Redesigning a minibinder against a GntR family regulator

The surface that the binder covers is a mostly helical face of a bacterial GntR family transcriptional regulator, with neighboring loops and strands contributing a few side chains. The binder is a helical protein of 63 residues.

Target sequence: MSWEIKGDRPVYAQLVEIIGQKIIKNEFPPDSKLPSVRDLAAMAEVNPNTMQKALVELETEGLISSVRTTGKYVTNDVDLIENYKRKLAVKELGAFVRKMKDLGFQVEEIKQLVDKEINDGNSFRN

Starting binder sequence: PPKWDKYYERFLEFKKKKHTKEEAYKFLMDTLDALDEINDNSPEYWAFFDEMTDYFDDVLKSQ

Folding the sequences together gives this model.
Amino acid sequence: MSWEIKGDRPVYAQLVEIIGQKIIKNEFPPDSKLPSVRDLAAMAEVNPNTMQKALVELETEGLISSVRTTGKYVTNDVDLIENYKRKLAVKELGAFVRKMKDLGFQVEEIKQLVDKEINDGNSFRN
Amino acid sequence: PPKWDKYYERFLEFKKKKHTKEEAYKFLMDTLDALDEINDNSPEYWAFFDEMTDYFDDVLKSQ
């Protein structure tokens, strides 16, 4: 996902999502050094104060850590990254299931639709 | 005085007091949000920014 910032939500929350997705997708690999706050802000075309807010949130979630005098690094805890990926997936699934129930689908119908979509060519692979 | 000067004073007062990680997190996030409305690129502003972020990087580190 590129640095696409929308005007309808807090910018720092979008940055948390974007950077988190880059970590999940290995665009920022485990144990790698992140660009500086100012460099990241320039890349995203945002205020460095806003970028720092996003980085604080990511550190609170454990996805990044600060190394004194060296910079900020992506966690080397690949299980933590996988757990973050699962939490994001659960959030998306929850929204999907709510929408399907609102449209009148029964639980068994939802399961069948999902099963068929998954098995029709394994499009989710990798 | 710069528009950010009162936030630097608040930061210094916050450092003097005993605080939890939760209180430090909230203070930092509120301060950064307020500073977002101040368009200052002076070396003095960035010195303040760096001093504050270095402090909170240490306080919020590990857990």

Every structure described here, and every gain, loss or tie in binding, is a computational estimate and has not been measured. Each step makes one or more swaps in the parent sequence, meaning the best design so far, and is judged against that parent.

Step 1. E51F replaces an acidic side chain on binder helix 3 with an aromatic one. The starting design has no reliable placement on the target, so E51 has no assignable partners. Carrying E51F, the binder is predicted to bind about as well as the parent sequence. Its placement remains uncertain, which leaves no contacts to interpret, and the swap is not kept.

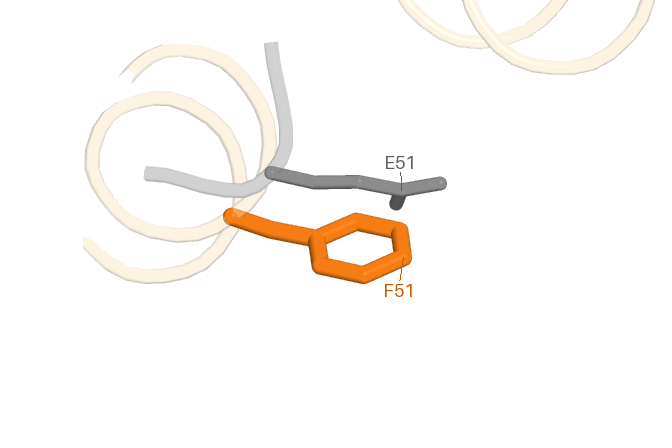
E51F, with no target residue near enough to draw; close-ups show the old side chain in gray, the new one in orange and target residues in blue. Each close-up shows one of several predicted models, with close polar atoms joined by dashes; the text counts only contacts that most of the models share.

Step 2. W46D exchanges a large aromatic residue on helix 3 for a small acidic one, again with no dependable contacts to start from. The bottom line on W46D is improved predicted binding. The binder now takes a defined position, with D46 forming a salt bridge to target R38. Pairing a carboxylate with this arginine probably helps fix the orientation. The variant becomes the parent sequence.

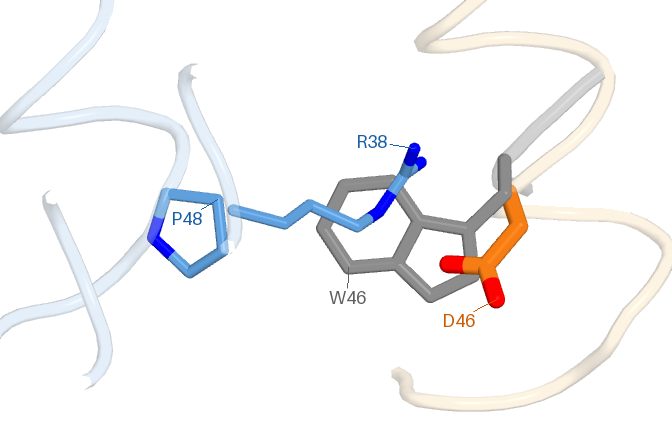
W46D beside target R38 and P48.

Step 3. D50E lengthens a side chain one turn along helix 3, where D50 also forms a salt bridge with target R38. The D50E variant's affinity is estimated to be lower than that of the parent sequence. The complex is no longer modelled with confidence. Since the charge is unchanged, the extra length and flexibility of glutamate may be responsible. D50 stays.

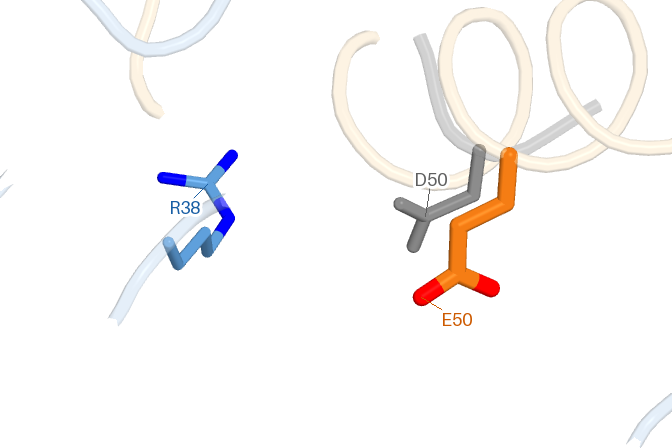
D50E beside target R38.

Step 4. L32K puts a positive charge on helix 2, where the leucine rests against target N49, Q52 and K53. With L32K in place, the binder is predicted to underperform the parent sequence by a wide margin. No dependable binding arrangement emerges. Lysine probably fits less snugly than the branched leucine, and it would bring a like charge close to target K53. L32 is retained.

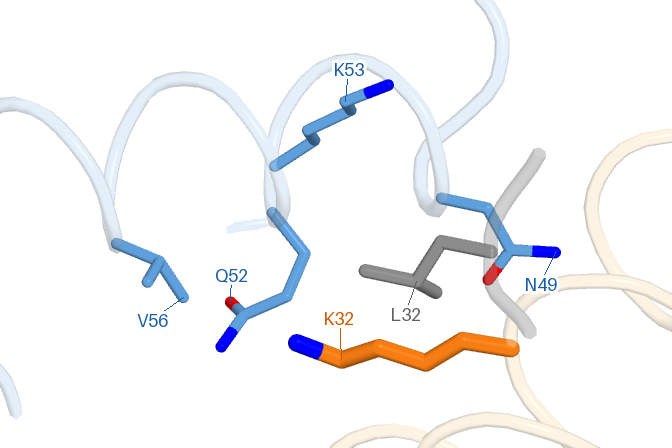
L32K among target N49, Q52, K53 and V56.

Step 5. F49W enlarges an aromatic residue on helix 3 that lies against target V37, P48, N49 and Q52. With F49W, the modelled association with the target improves greatly. W49 packs against target V37, R38, P48 and Q52 and hydrogen-bonds to target N49. The indole ring offers both a broader face and an NH donor, which probably suits this partly polar site. Elsewhere, hydrogen bonds from binder D36 to target T50 and from binder Y45 to target N49 disappear, as does a close approach of like charges between binder D57 and target E59. W49 joins the parent sequence.

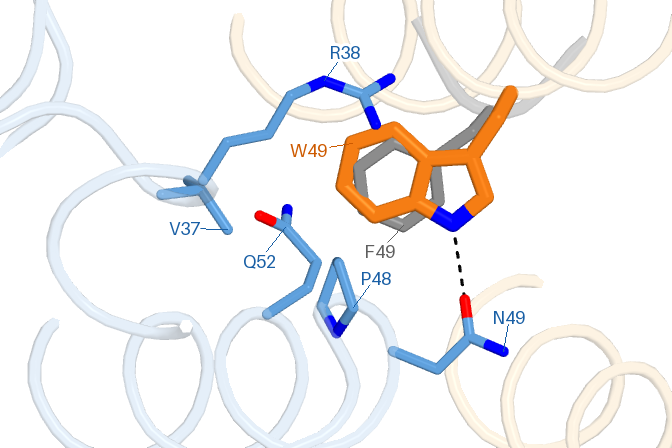
F49W among target V37, R38, P48, N49 and Q52.

Step 6. L32Y tries an aromatic ring in place of the leucine that contacts target N49, Q52 and K53. With L32Y, the binder is expected to hold the target far less firmly. The variant has no well-defined position on the target. A rigid tyrosine may be too bulky for the space that leucine fills, and the swap is dropped.

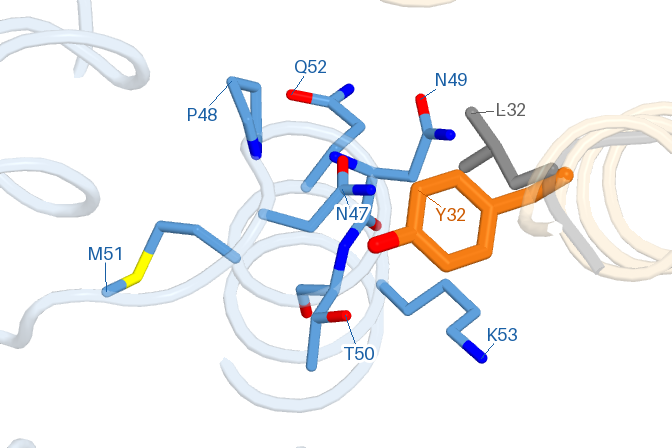
L32Y overlaid on the parent's pose, with target residues including N49, Q52 and K53.

Step 7. L35M+D58V changes two peripheral residues: L35 on helix 2 grazes target N49, and D58 on helix 3 only brushes target R68. Carrying L35M+D58V, the binder is predicted to bind worse than the parent sequence. M35 still grazes target N49, while V58 has no lasting partner. Binder S62 gains packing against target E59, but binder D57 loses its hydrogen bond to target Q52. That loss may contribute, although the effects of the two swaps cannot be separated. Neither is kept.

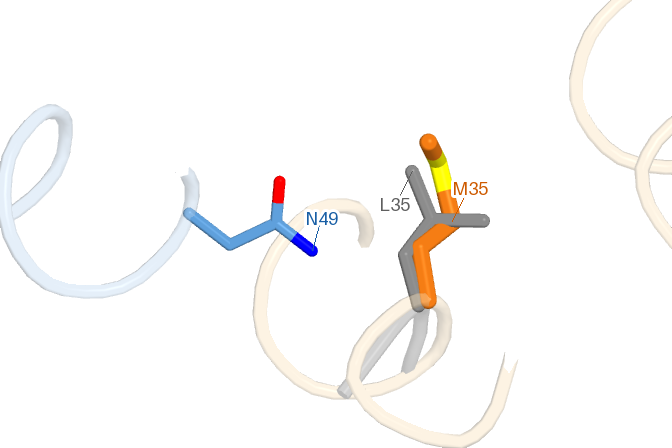
L35M beside target N49.

Step 8. W49L puts a smaller aliphatic residue in place of the tryptophan that spans target V37, R38, P48 and Q52 and hydrogen-bonds to target N49. The bottom line on W49L is much poorer predicted binding. The binder cannot be placed reliably. Leucine is hydrophobic, but it lacks the broad ring and the hydrogen-bond donor that this site appears to reward. W49 stays.

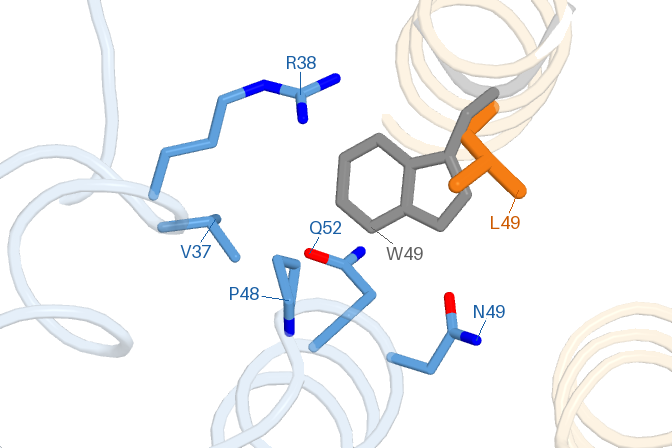
W49L overlaid on the parent's pose, with target V37, R38, P48, N49 and Q52.

Step 9. D46G removes a side chain that forms a salt bridge with target R38. The D46G variant's affinity is estimated to fall below that of the parent sequence. G46 makes only glancing contact with the arginine. This suggests that the aspartate contributes in its own right, beyond displacing the original tryptophan, although glycine may also destabilize the helix. D46 is retained.

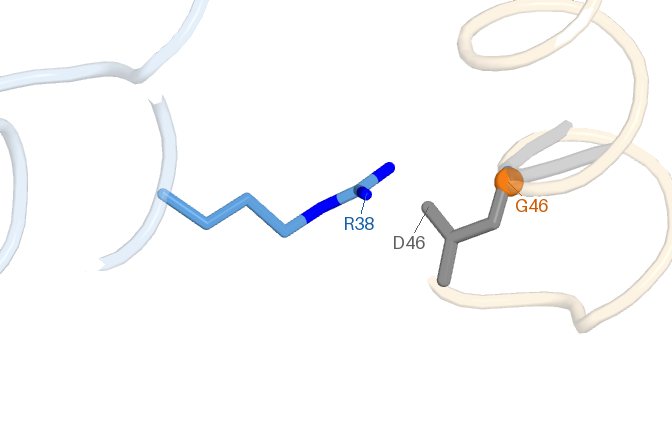
D46G beside target R38.

Step 10. L32S places a small polar residue where leucine meets target N49, Q52 and K53. With L32S in place, the binder is predicted to fall far short of the parent sequence. Its position on the target becomes uncertain, and serine is probably too short to preserve the packing. Together with the lysine and tyrosine results, this points to a need for a medium-sized nonpolar side chain, even though the target partners are polar. L32 stays.

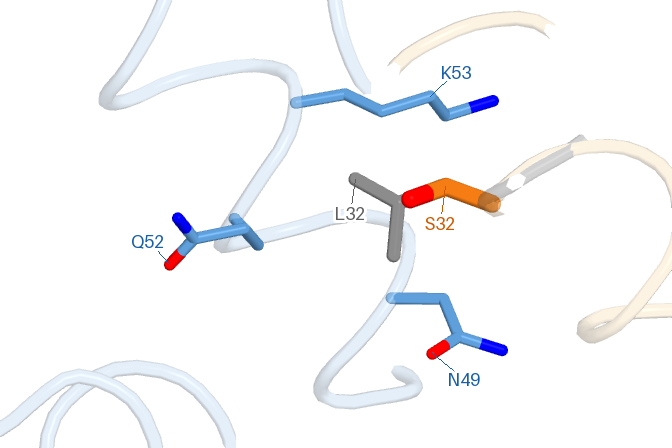
L32S overlaid on the parent's pose, with target N49, Q52 and K53.

Step 11. T53Y enlarges a residue on binder helix 3 that sits against target Q52. With T53Y, the computed association deteriorates sharply. No trustworthy pose is found. Threonine is compact, and a tyrosine ring may keep the helix from lying close to the target. The parent keeps T53.

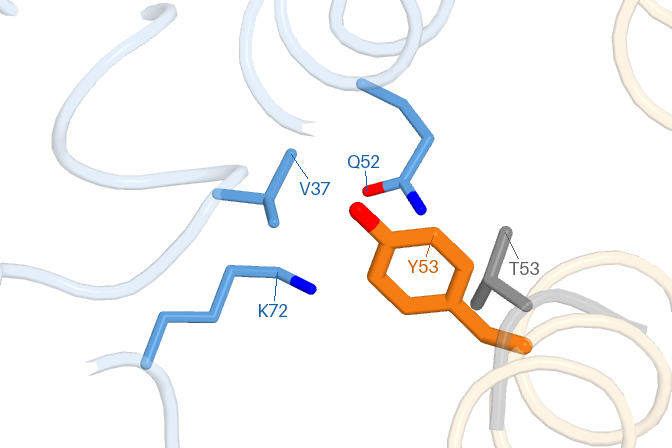
T53Y overlaid on the parent's pose, with target V37, Q52 and K72.

Step 12. D33F replaces the helix 2 aspartate that forms a salt bridge with target K53. With D33F, the binder is expected to hold the target much less firmly. The model no longer settles on a clear arrangement. Phenylalanine cannot balance the lysine's charge and adds bulk beside it, and either effect could explain the loss. D33 is retained.

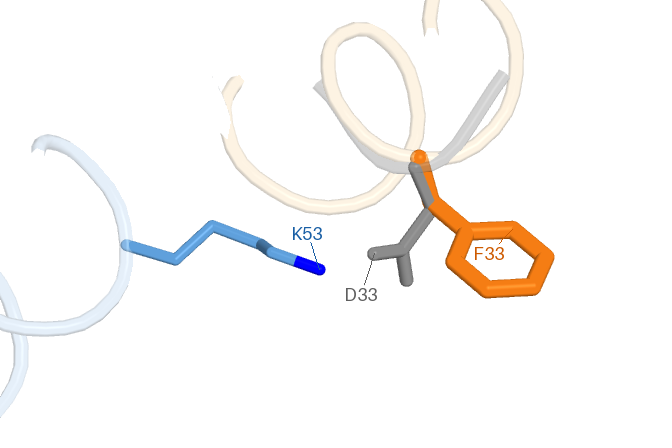
D33F overlaid on the parent's pose, with target K53.

Step 13. Y25F removes the hydroxyl from a helix 2 tyrosine that packs against target V56 and hydrogen-bonds to target E57. Carrying Y25F, the binder is predicted to bind less well than the parent sequence. F25 still touches target V56, but the bond to E57 is gone. Because the swap changes so little else, it suggests that a polar partner for this glutamate is valuable. The swap is not kept.

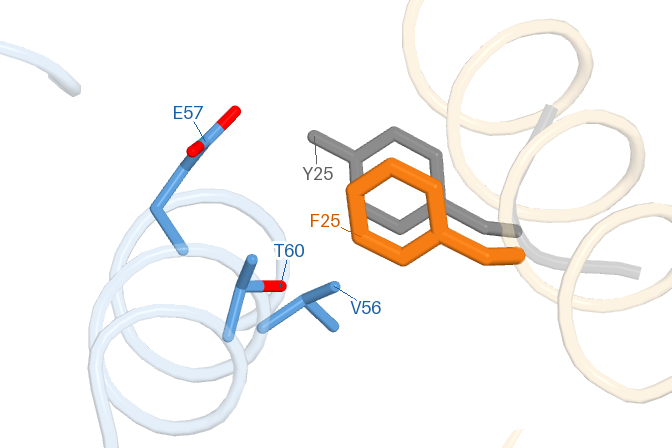
Y25F beside target V56, E57 and T60.

Step 14. Y25L+D50W alters both contacting helices. Binder Y25 engages target V56 and E57, while binder D50 pairs with target R38. The bottom line on Y25L+D50W is a large drop in predicted binding. The variant cannot be positioned with confidence. Leucine cannot hydrogen-bond to the glutamate and tryptophan cannot form a salt bridge with the arginine, but each swap's share of the loss is unknown. Both are discarded.

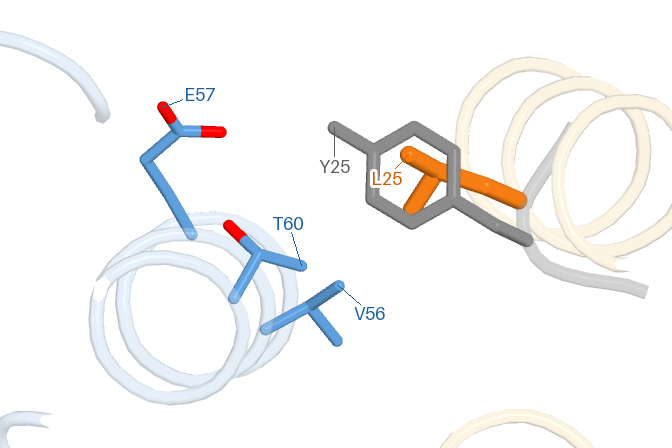
Y25L beside target V56, E57 and T60.

Step 15. L35E introduces a negative charge on helix 2, at a leucine that makes only slight contact with target N49. The L35E variant's affinity is estimated to be far lower than that of the parent sequence. No reliable pose remains. So light a contact does not explain the size of the effect; the leucine may instead support the binder's own fold. L35 stays.

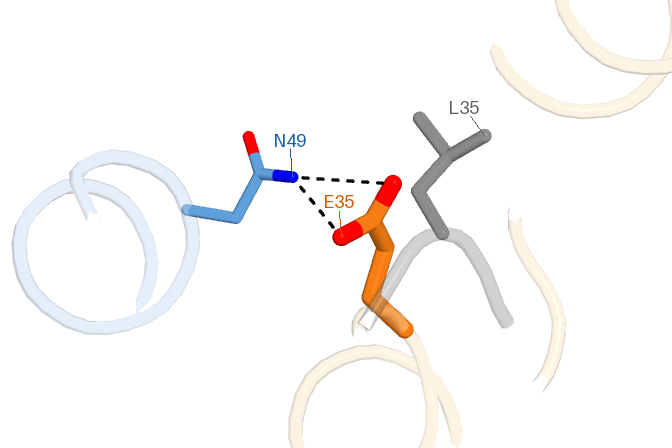
L35E beside target N49.

Step 16. M29K replaces a helix 2 methionine that lies against target K53 and V56. With M29K in place, the binder is predicted to underperform the parent sequence badly. Its placement is again uncertain. The two side chains are similar in length, so the likely problem is a positive charge next to the target's lysine and nonpolar valine. M29 is retained.

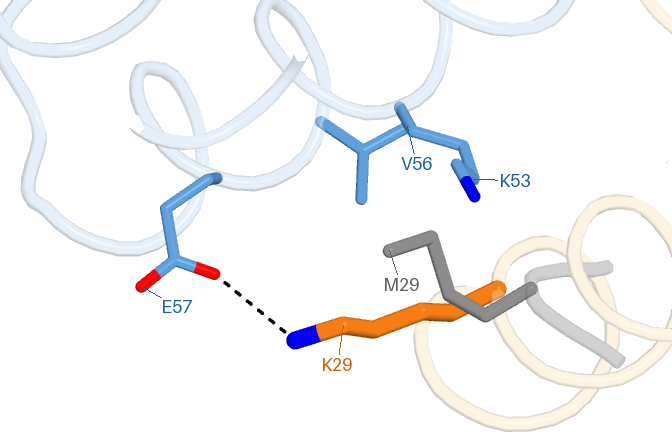
M29K beside target K53, V56 and E57.

Step 17. W49I substitutes a beta-branched residue for the tryptophan that contacts target V37, R38, P48, N49 and Q52. With W49I, the modelled association weakens greatly. As with leucine, no convincing pose is found, which supports the inference that hydrophobicity alone is not enough here. W49 stays.

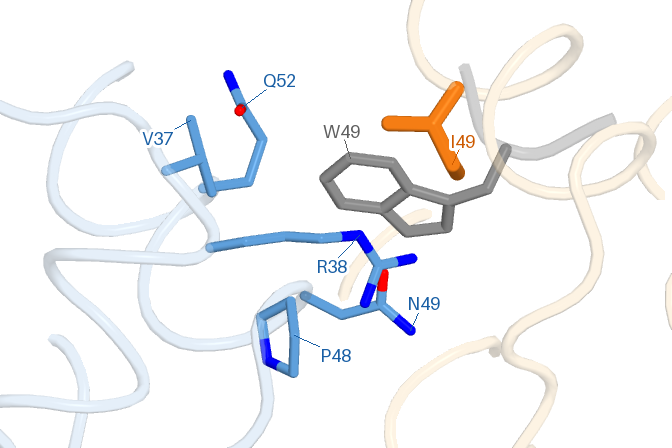
W49I among target V37, R38, P48, N49 and Q52.

Step 18. Y25K+D36N makes two swaps on helix 2. Y25 packs against target V56 and hydrogen-bonds to target E57, while D36 hydrogen-bonds to target N49 and forms a salt bridge with target K53. With Y25K+D36N, the binder is expected to hold the target more firmly. K25 keeps the V56 contact, forms a salt bridge with target E57 and hydrogen-bonds to target T60. N36 gives up the salt bridge but hydrogen-bonds to target N47 and N49, and binder D33 now also packs against target K53. Lysine's hydrocarbon stem and charged tip plausibly suit the valine and glutamate, while an amide can both donate and accept bonds among asparagines. Neither swap can be credited alone, and both enter the parent sequence.

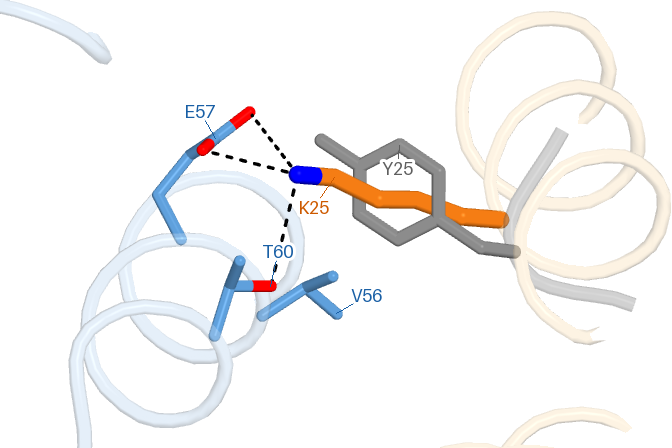
Y25K beside target V56, E57 and T60.

Step 19. W49F+D50E changes adjacent residues on helix 3. W49 covers target V37, R38, P48 and Q52 and hydrogen-bonds to target N49, while D50 pairs with target R38. Carrying W49F+D50E, the binder is predicted to bind far worse than the parent sequence. F49 touches target R38, P48 and N49 but loses V37, Q52 and the hydrogen bond. E50 keeps the salt bridge, and binder N36 loses its bond to target N49. Steps 3 and 5 favor aspartate and tryptophan separately, so both swaps may contribute. Neither is kept.

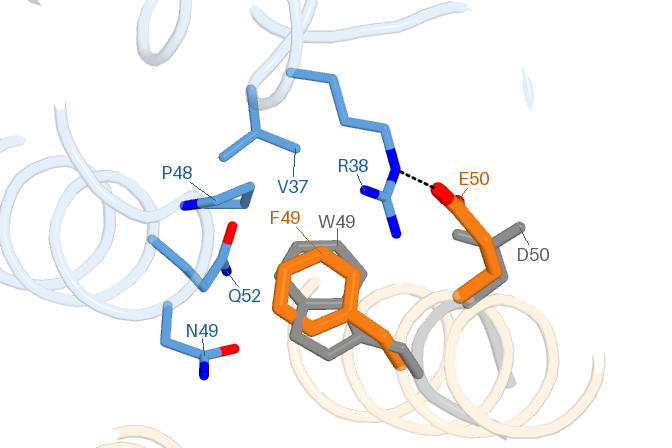
W49F+D50E among target V37, R38, P48, N49 and Q52.

The best design overall is the one from step 18, Y25K+D36N+W46D+F49W relative to the start. It is predicted to bind far better than the starting design, through a confidently modelled interface.

Final binder sequence: PPKWDKYYERFLEFKKKKHTKEEAKKFLMDTLDALNEINDNSPEYDAFWDEMTDYFDDVLKSQ

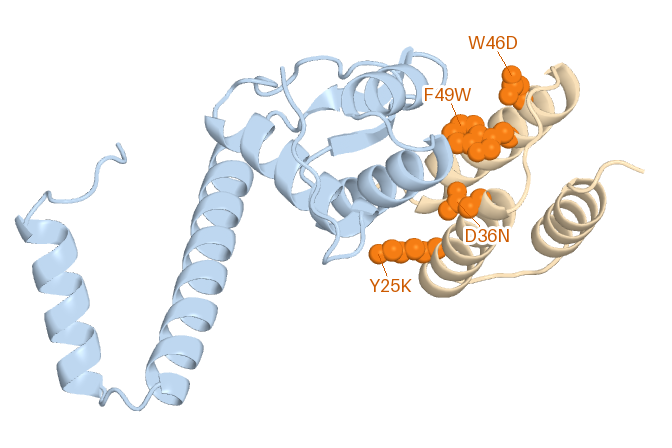
The final complex, with the target in pale blue, the binder in pale orange and the side chains that differ from the start as orange spheres.

Against this target, the predictions favor a core of closely fitted side chains surrounded by complementary charges. On binder helix 3, position 49 calls for tryptophan, which covers target V37, R38, P48 and Q52 and hydrogen-bonds to target N49. Aspartates at binder positions 46 and 50 pair with target R38, and a compact threonine at 53 rests on target Q52. Binder D57, never varied, hydrogen-bonds to target Q52, packs against target S66 and forms a salt bridge with target K72.

On binder helix 2, the models favor nonpolar M29 against target K53, V56 and E57, and L32 against target N49, Q52 and K53. Binder D33 supplies the countercharge for target K53. Position 25 appears to need a side chain that can both cover target V56 and make a polar bond to target E57. Lysine serves there in the best design, together with binder N36, which bonds to target N47 and N49.

The predictions argue against a smaller residue at binder position 49, lysine at 29 or 32, serine at 32, and aromatic bulk at 32, 33 or 53. They also disfavor removing the acid at 46, lengthening the one at 50, a purely nonpolar residue at 25, and glutamate at 35, even though that position hardly meets the target.